# Substitutions in a minibinder against a C4-type zinc ribbon domain-containing protein

The target is a C4-type zinc ribbon domain-containing protein from Actinomycetota.

Target sequence: MREPESLLELQRVDVDILRLEKKLDELPEKKAILAARAKQRETSALKDKAGMLVRKLEAEVKSRTDEMTMLTDKIDAEQAKLMATADHRAVQAISREMDGLKRRRDKLEMETLQFVERVDKASAQVATIEAHVAKLAEQEAALTDRFKQVGGEVQAEITRLKKERDKLVAAIKPETLERYEAVRASRGGIGVGKLDGQTCTACRMELPAERVRELTGGPDIAICPQCRRLIVVRVEVA

Starting binder sequence: NDDDDEEIEKGIERLIEKLEKIKKKVKEGEMSEEEAEELIDELLDELVKLMKNSDDDNEELMIDFYEAIDEIRELLS

Modelled complex:
Amino acid sequence: MREPESLLELQRVDVDILRLEKKLDELPEKKAILAARAKQRETSALKDKAGMLVRKLEAEVKSRTDEMTMLTDKIDAEQAKLMATADHRAVQAISREMDGLKRRRDKLEMETLQFVERVDKASAQVATIEAHVAKLAEQEAALTDRFKQVGGEVQAEITRLKKERDKLVAAIKPETLERYEAVRASRGGIGVGKLDGQTCTACRMELPAERVRELTGGPDIAICPQCRRLIVVRVEVA
Amino acid sequence: NDDDDEEIEKGIERLIEKLEKIKKKVKEGEMSEEEAEELIDELLDELVKLMKNSDDDNEELMIDFYEAIDEIRELLS
Repeated sequence: MREPESLLELQRVDVDILRLEKKLDELPEKKAILAARAKQRETSALKDKAGMLVRKLEAEVKSRTDEMTMLTDKIDAEQAKLMATADHRAVQAISREMDGLKRRRDKLEMETLQFVERVDKASAQVATIEAHVAKLAEQEAALTDRFKQVGGEVQAEITRLKKERDKLVAAIKPETLERYEAVRASRGGIGVGKLDGQTCTACRMELPAERVRELTGGPDIAICPQCRRLIVVRVEVA
Repeated sequence: NDDDDEEIEKGIERLIEKLEKIKKKVKEGEMSEEEAEELIDELLDELVKLMKNSDDDNEELMIDFYEAIDEIRELLS
């Protein structure tokens, strides 16, 4: 296929691709999938927050357990002093010290039990949220399958047209393609027209007769004097 | 801030009240497992929206919320 014919066909293919891509983008199933994904993200964030609470509560357990160990060691040291001392006043002082340490340790033990219960309850919350995340993932997968079912024919046609596009691009000079792409991007997806009598099919303007004569006397691919798109002046019938 | 935190807490309390109504209907045989699970899913989604902007853990209310769900599911099993 000659370059002028390939350029016109490229324009047709690109218009069809844009139309079909818009059709896919406007499917209600796409909006539903995006909403389902947002819900999953937000629910996973709540799960992570609940996980952070569990770790915070576990740190409270560890902090208190560590201090209880230190207090137990200190109590044992005071007990050894008590067993080695015969002085009545020293015995009374050591006993008061031990009693204070034991009261502190007893308080920490009670607090630790409360925090362990809270860890258990917070962990159960994480399990419930995880199950809900899994259910939301199943719902999103079902929406994705529905989208594939509804949009599969449209997507297959887009894929076919993109393969056709690649073949057409190979037949077009790089500088012509560059101009086509730049004009198409800035002119509503239409980068080339055809001279049909006195009319540019891209801008739909009837060109002055002198301009038509200049185009007709020139190359197969030129510039429309009115819209400045590429214009195919003549094509060969196969 | 304190006003936002109070509104979130009231929101969670309202969700717990809805769960208690569901539990009552399940106990009375007036609600199927499918209906109850659908409503639980909706209430979980509402909780996620409430907690999205919360900096507070709301630990006690969250425990109450999840325990209410567990109680409903236990009645259905």

Every structure and every effect on binding described here is a computational prediction, not a measurement.

## Trial 1

Problem: How do E59F and I63V alter the binder's predicted recognition of the target?

Solution: Recognition worsens greatly, and the starting design remains the running best. There, on binder helix 3, Glu59 lies against target Leu53 and forms a salt bridge with target Arg118, while Ile63 meets target Lys121. The variant cannot be placed reliably. Losing the charge pair may matter, but the two substitutions cannot be judged separately.

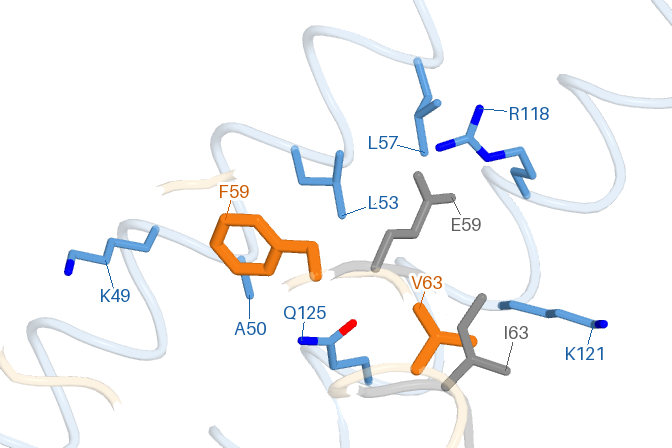
E59F and I63V near target Leu53, Arg118 and Lys121, with old side chains gray, new ones orange and target residues blue. These views use one predicted model apiece and draw its polar contacts as dashes; the discussion ignores those that don't recur across predictions.

## Trial 2

Problem: What is the expected binding outcome of M62V?

Solution: Probably unchanged binding, so Met62 stays. This helix 3 residue only grazes target Leu46 and Gln125, and valine makes no lasting contact. The binder shifts: its Glu60 gains a salt bridge to target Arg118, while its Asp41 and Asp45 lose packing contacts. These changes may roughly cancel.

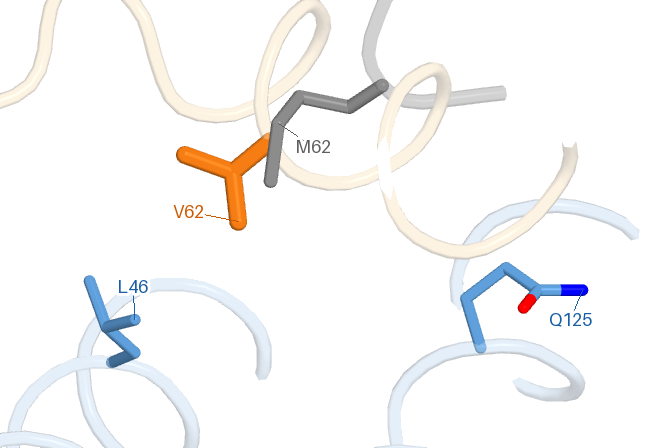
M62V beside target Leu46 and Gln125.

## Trial 3

Problem: Say we engineer M51L into the binder. Is a gain, a loss or no real change in binding predicted?

Solution: A loss, and Met51 is retained. Both side chains rest against target Leu46 from binder helix 2, so the contacts do not explain the drop. Flexible, unbranched methionine may simply fit this surface better.

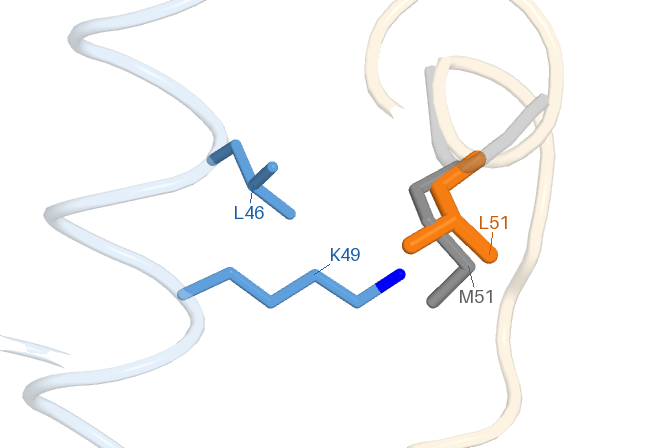
M51L beside target Leu46 and Lys49.

## Trial 4

Problem: Is it correct to say that the S54L variant outperforms the running best in predicted binding?

Solution: No; it underperforms by a wide margin and is dropped. Binder Ser54, in the loop between helices 2 and 3, hydrogen-bonds to target Lys49 through its backbone. With leucine, no dependable binding arrangement emerges. Leucine has the same backbone groups, so the effect may be indirect, perhaps through loop shape.

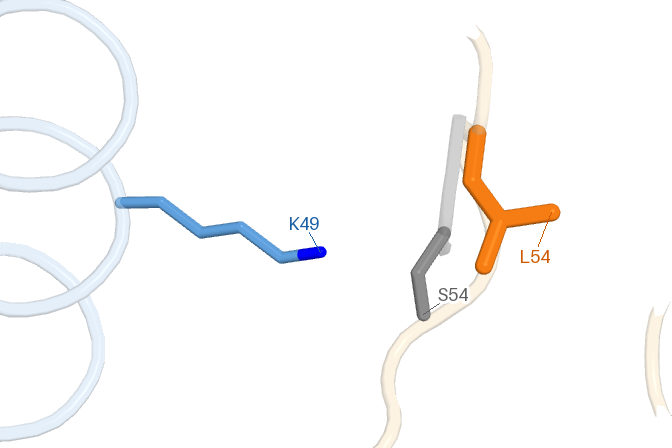
S54L beside target Lys49.

## Trial 5

Problem: If we swap in E37L and D41N, is the binder expected to hold onto the target any differently?

Solution: Yes, it holds far less well, and neither is kept. On binder helix 2, Glu37 brushes target Lys135, while Asp41 forms a salt bridge with that lysine and touches target His132. The variant's position is uncertain. Removing both negative charges near Lys135 plausibly loosens this end of the interface.

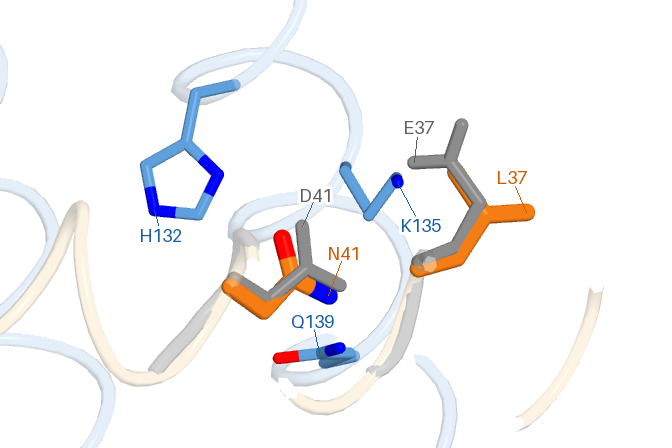
E37L and D41N, laid onto the earlier design's pose, near target His132 and Lys135.

## Trial 6

Problem: Characterise the predicted effect of D57Y on binding to the target.

Solution: Favourable: binding improves, and the variant becomes the running best. In the binder's loop, Asp57 only skims target Lys49, Leu53 and Lys56. Tyrosine settles against target Lys49, Ala50 and Leu53 and hydrogen-bonds to target Gln125. A ring that covers nonpolar surface and carries a polar tip seems to outweigh the loss of binder Asp56's backbone hydrogen bond to target Lys49.

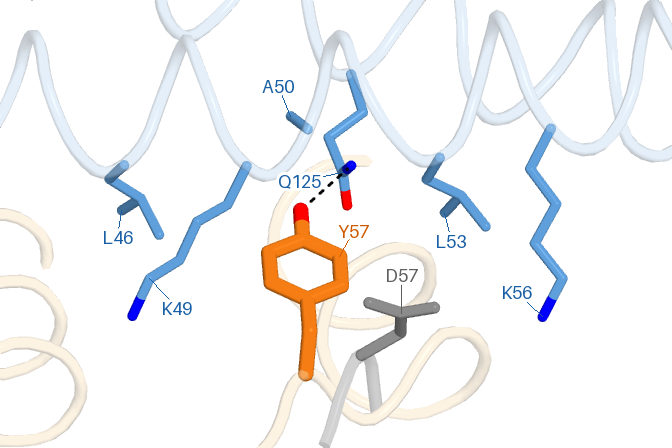
D57Y among target Lys49, Ala50, Leu53 and Gln125.

## Trial 7

Problem: How do V48A and I63D change predicted recognition of the target?

Solution: Recognition improves, and both join D57Y in the running best. On binder helix 2, Ala48 keeps valine's contacts with target Glu42 and Thr43, and binder Lys49 now reaches Glu42. On helix 3, Asp63 gives up isoleucine's packing with target Lys121 but still hydrogen-bonds to target Gln125. Binder Glu67 loses its salt bridge to Lys121. Alanine may allow a closer fit, and aspartate may suit its polar surroundings, but neither can be credited alone.

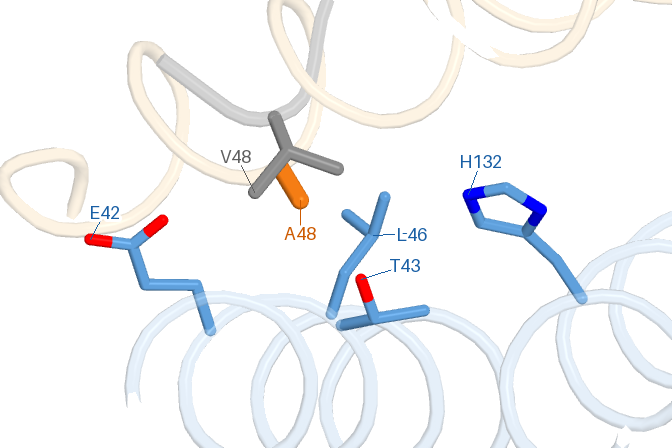
V48A beside target Glu42 and Thr43.

## Trial 8

Problem: What binding outcome is expected from K52R with M62G?

Solution: Probably diminished binding, so both are discarded. On binder helix 2, Arg52 adds a salt bridge to lysine's contact with target Glu42. Gly62, like methionine, scarcely meets target Gln125. The contacts do not account for the decline, though glycine could destabilise helix 3.

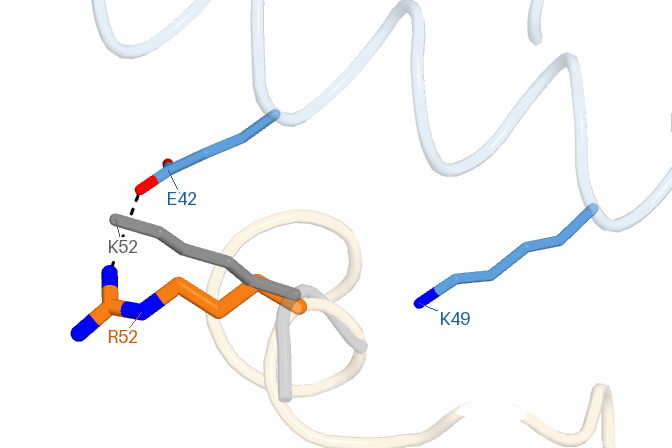
K52R near target Glu42 and Lys49.

## Trial 9

Problem: Say we introduce M51I and Y57R. Does the prediction show a gain, a loss or no real change in binding?

Solution: A large loss, and the running best stands. There, binder Met51 and Tyr57 both touch target Leu46, and the tyrosine also covers target Lys49, Ala50 and Leu53. The variant finds no convincing placement. Arginine would bring positive charge to a largely nonpolar patch beside a lysine, and branched isoleucine may fit poorly; either could be responsible.

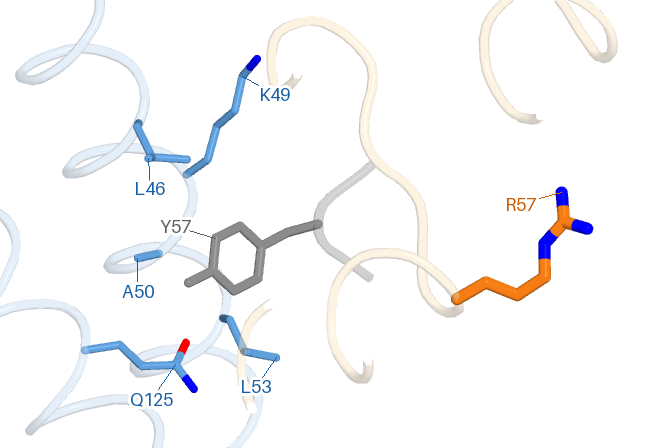
Y57R, laid onto the earlier design's pose, near target Leu46, Lys49, Ala50 and Leu53.

## Trial 10

Problem: Does the variant with L44T and S54Y outperform the running best in modelled binding?

Solution: No; performance is on par, and neither is adopted. Thr44 on binder helix 2 touches target His132 as leucine does, and Tyr54 preserves the loop's backbone hydrogen bond to target Lys49. Since tyrosine is accommodated here, bulk alone seems unlikely to explain the S54L result.

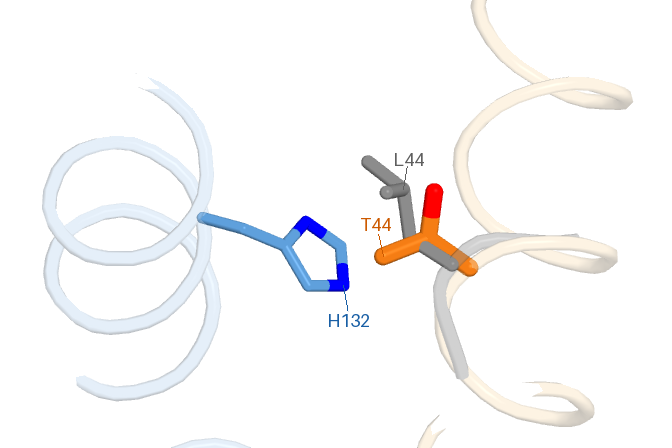
L44T beside target His132.

## Trial 11

Problem: With Y57M and M62E swapped in, does the binder's predicted hold on the target differ?

Solution: Yes, it weakens sharply, and both are rejected. The variant has no well-defined bound position. Methionine lacks the ring and hydroxyl with which binder Tyr57 spans target Leu46, Leu53 and Gln125. That is a plausible cause, though a new charge at binder position 62, at the interface's edge, may contribute.

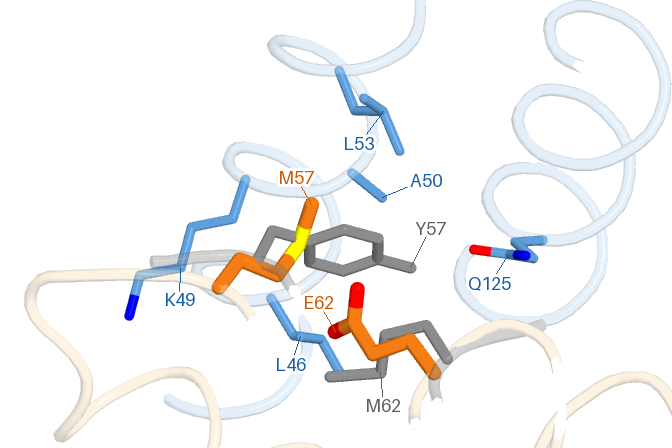
Y57M and M62E, laid onto the earlier design's pose, near target Leu46, Leu53 and Gln125.

## Trial 12

Problem: Characterise the computed effect of M51E with E59Y on binding.

Solution: Strongly unfavourable, so the running best is unchanged. Binder Glu51 gains a salt bridge to target Lys49 but puts a charge against nonpolar target Leu46. Binder Tyr59 touches target Leu53, Arg118 and Lys121, without glutamate's salt bridge to Arg118. Binder Asp63 trades its hydrogen bond with target Gln125 for a salt bridge to Lys121. The new charge pairs apparently do not repay what is lost.

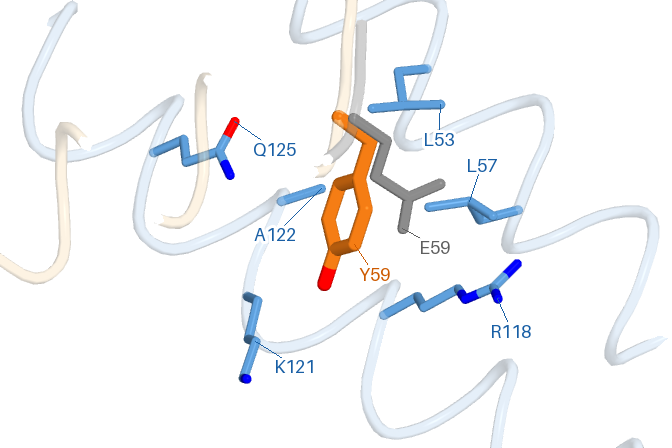
E59Y near target Leu53, Arg118 and Lys121.

## Trial 13

Problem: How does S54P alter modelled recognition of the target?

Solution: Recognition becomes much worse, and Ser54 stays. With proline the binder shifts, and the backbone hydrogen bonds from its positions 51 and 54 to target Lys49 disappear. Binder Tyr57 also leaves target Leu46. Proline's restricted backbone probably reshapes the loop, disturbing its neighbours too.

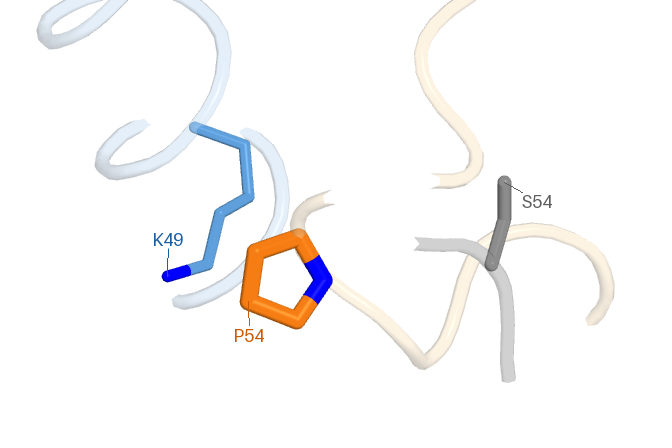
S54P beside target Lys49, with the old binder laid onto the new pose.

## Trial 14

Problem: What is the expected binding outcome of K49Q with K52R?

Solution: Probably unchanged binding, and the pair is not carried forward. Both positions on binder helix 2 still touch target Glu42, suggesting that either long polar side chain can serve at each. The tolerance of K52R here points towards M62G in trial 8, without isolating it.

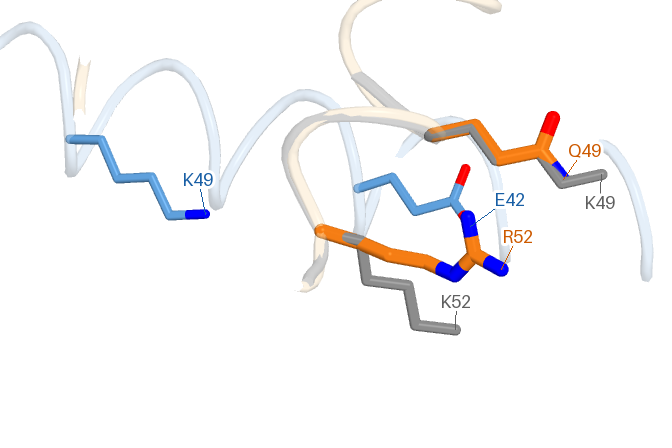
K49Q and K52R near target Glu42 and Lys49.

## Trial 15

Problem: Say we build in D45S and E59Q. Is binding predicted to gain, lose or stay level?

Solution: It loses, and both original residues remain. On binder helix 2, Ser45 keeps the hydrogen bond to target His132 but lacks aspartate's salt bridge to target Lys39. Binder Gln59 replaces the salt bridge to target Arg118 with hydrogen bonding. Neutral polar groups seem to be incomplete replacements for at least one of these acids.

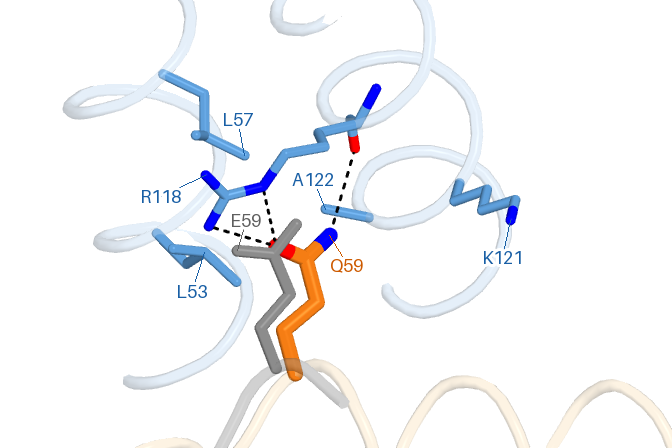
E59Q near target Leu53 and Arg118.

## Trial 16

Problem: Is it fair to say that Y57A with E59N beats the running best in predicted binding?

Solution: No; it falls far short and is set aside. The variant cannot be docked with any certainty. Alanine removes the binder's ring from target Ala50 and Leu53, while asparagine removes the charge facing target Arg118. Both losses could matter, in unknown proportions.

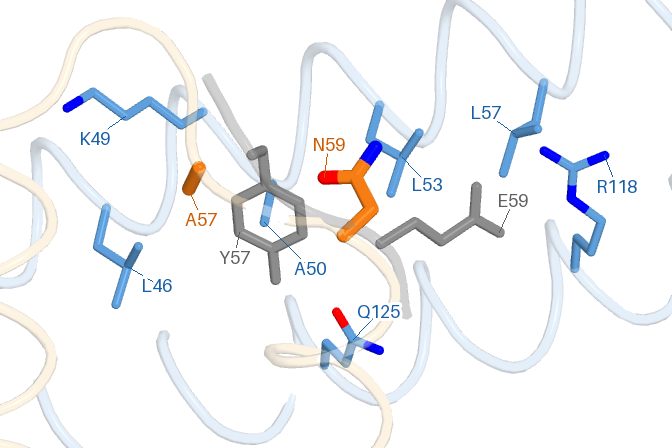
Y57A and E59N, laid onto the earlier design's pose, near target Ala50, Leu53 and Arg118.

## Trial 17

Problem: If we swap in A48R and Y66D, does the modelled grip on the target change?

Solution: Yes, it is much weaker, and neither is retained. Binder Arg48 forms a salt bridge with target Glu42 but loses target Thr43. On binder helix 3, Tyr66 lies across target Gln125, Thr128 and Ile129, whereas aspartate makes no stable contact. The binder shifts, and its Tyr57 parts from target Leu46. Crowding at position 48, loss of the ring, or both may be responsible.

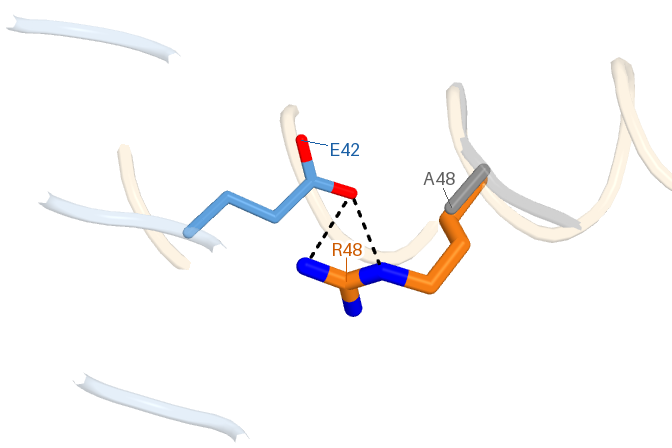
A48R beside target Glu42, with the old binder laid onto the new pose.

## Trial 18

Problem: Characterise the expected effect of N53K on binding.

Solution: Neutral: binding is about the same, and Asn53 stays. Neither side chain engages the target consistently from the end of binder helix 2. Binder Lys52 loses its contact with target Glu42, apparently at little cost.

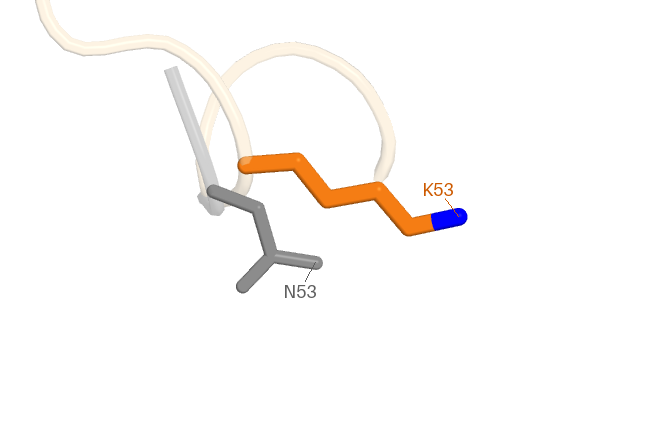
N53K, with no target residue close enough to be drawn.

## What this target wants from a binder

The best design overall comes from trial 7 and carries V48A, D57Y and I63D. Its modelled interface is confident, and it is predicted to bind far better than the starting design.

Final binder sequence: NDDDDEEIEKGIERLIEKLEKIKKKVKEGEMSEEEAEELIDELLDELAKLMKNSDDYNEELMDDFYEAIDEIRELLS

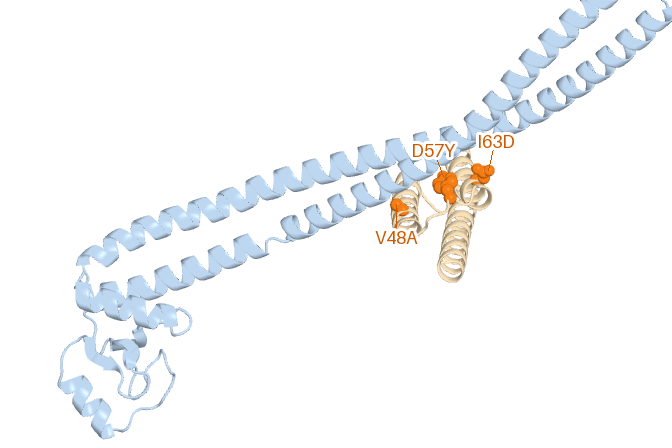
The final complex, with the target pale blue, the binder pale orange and side chains that differ from the start as orange spheres.

The predictions favour a nonpolar centre flanked by acidic residues. Binder Tyr57 has the clearest support, covering target Leu46, Lys49, Ala50 and Leu53 while hydrogen-bonding to Gln125. Binder Met51 is preferred over leucine against target Leu46. Binder Tyr66 provides a broad ring for target Gln125, Thr128 and Ile129, though it is never changed alone.

Around this centre, the predictions favour binder Asp41, Asp45 and Glu59 opposite target Lys135, Lys39 and Arg118, respectively. Small Ala48 and acidic Asp63 are favoured together. All of this evidence comes from paired substitutions. The binder's loop does best with its backbone presented to target Lys49, as Ser54 allows, while binder positions 44, 49, 52 and 53 tolerate some change.

The predictions argue against leucine or proline at binder position 54, replacing either tyrosine, neutralising the flanking acids, and gaining a salt bridge at the expense of nonpolar packing.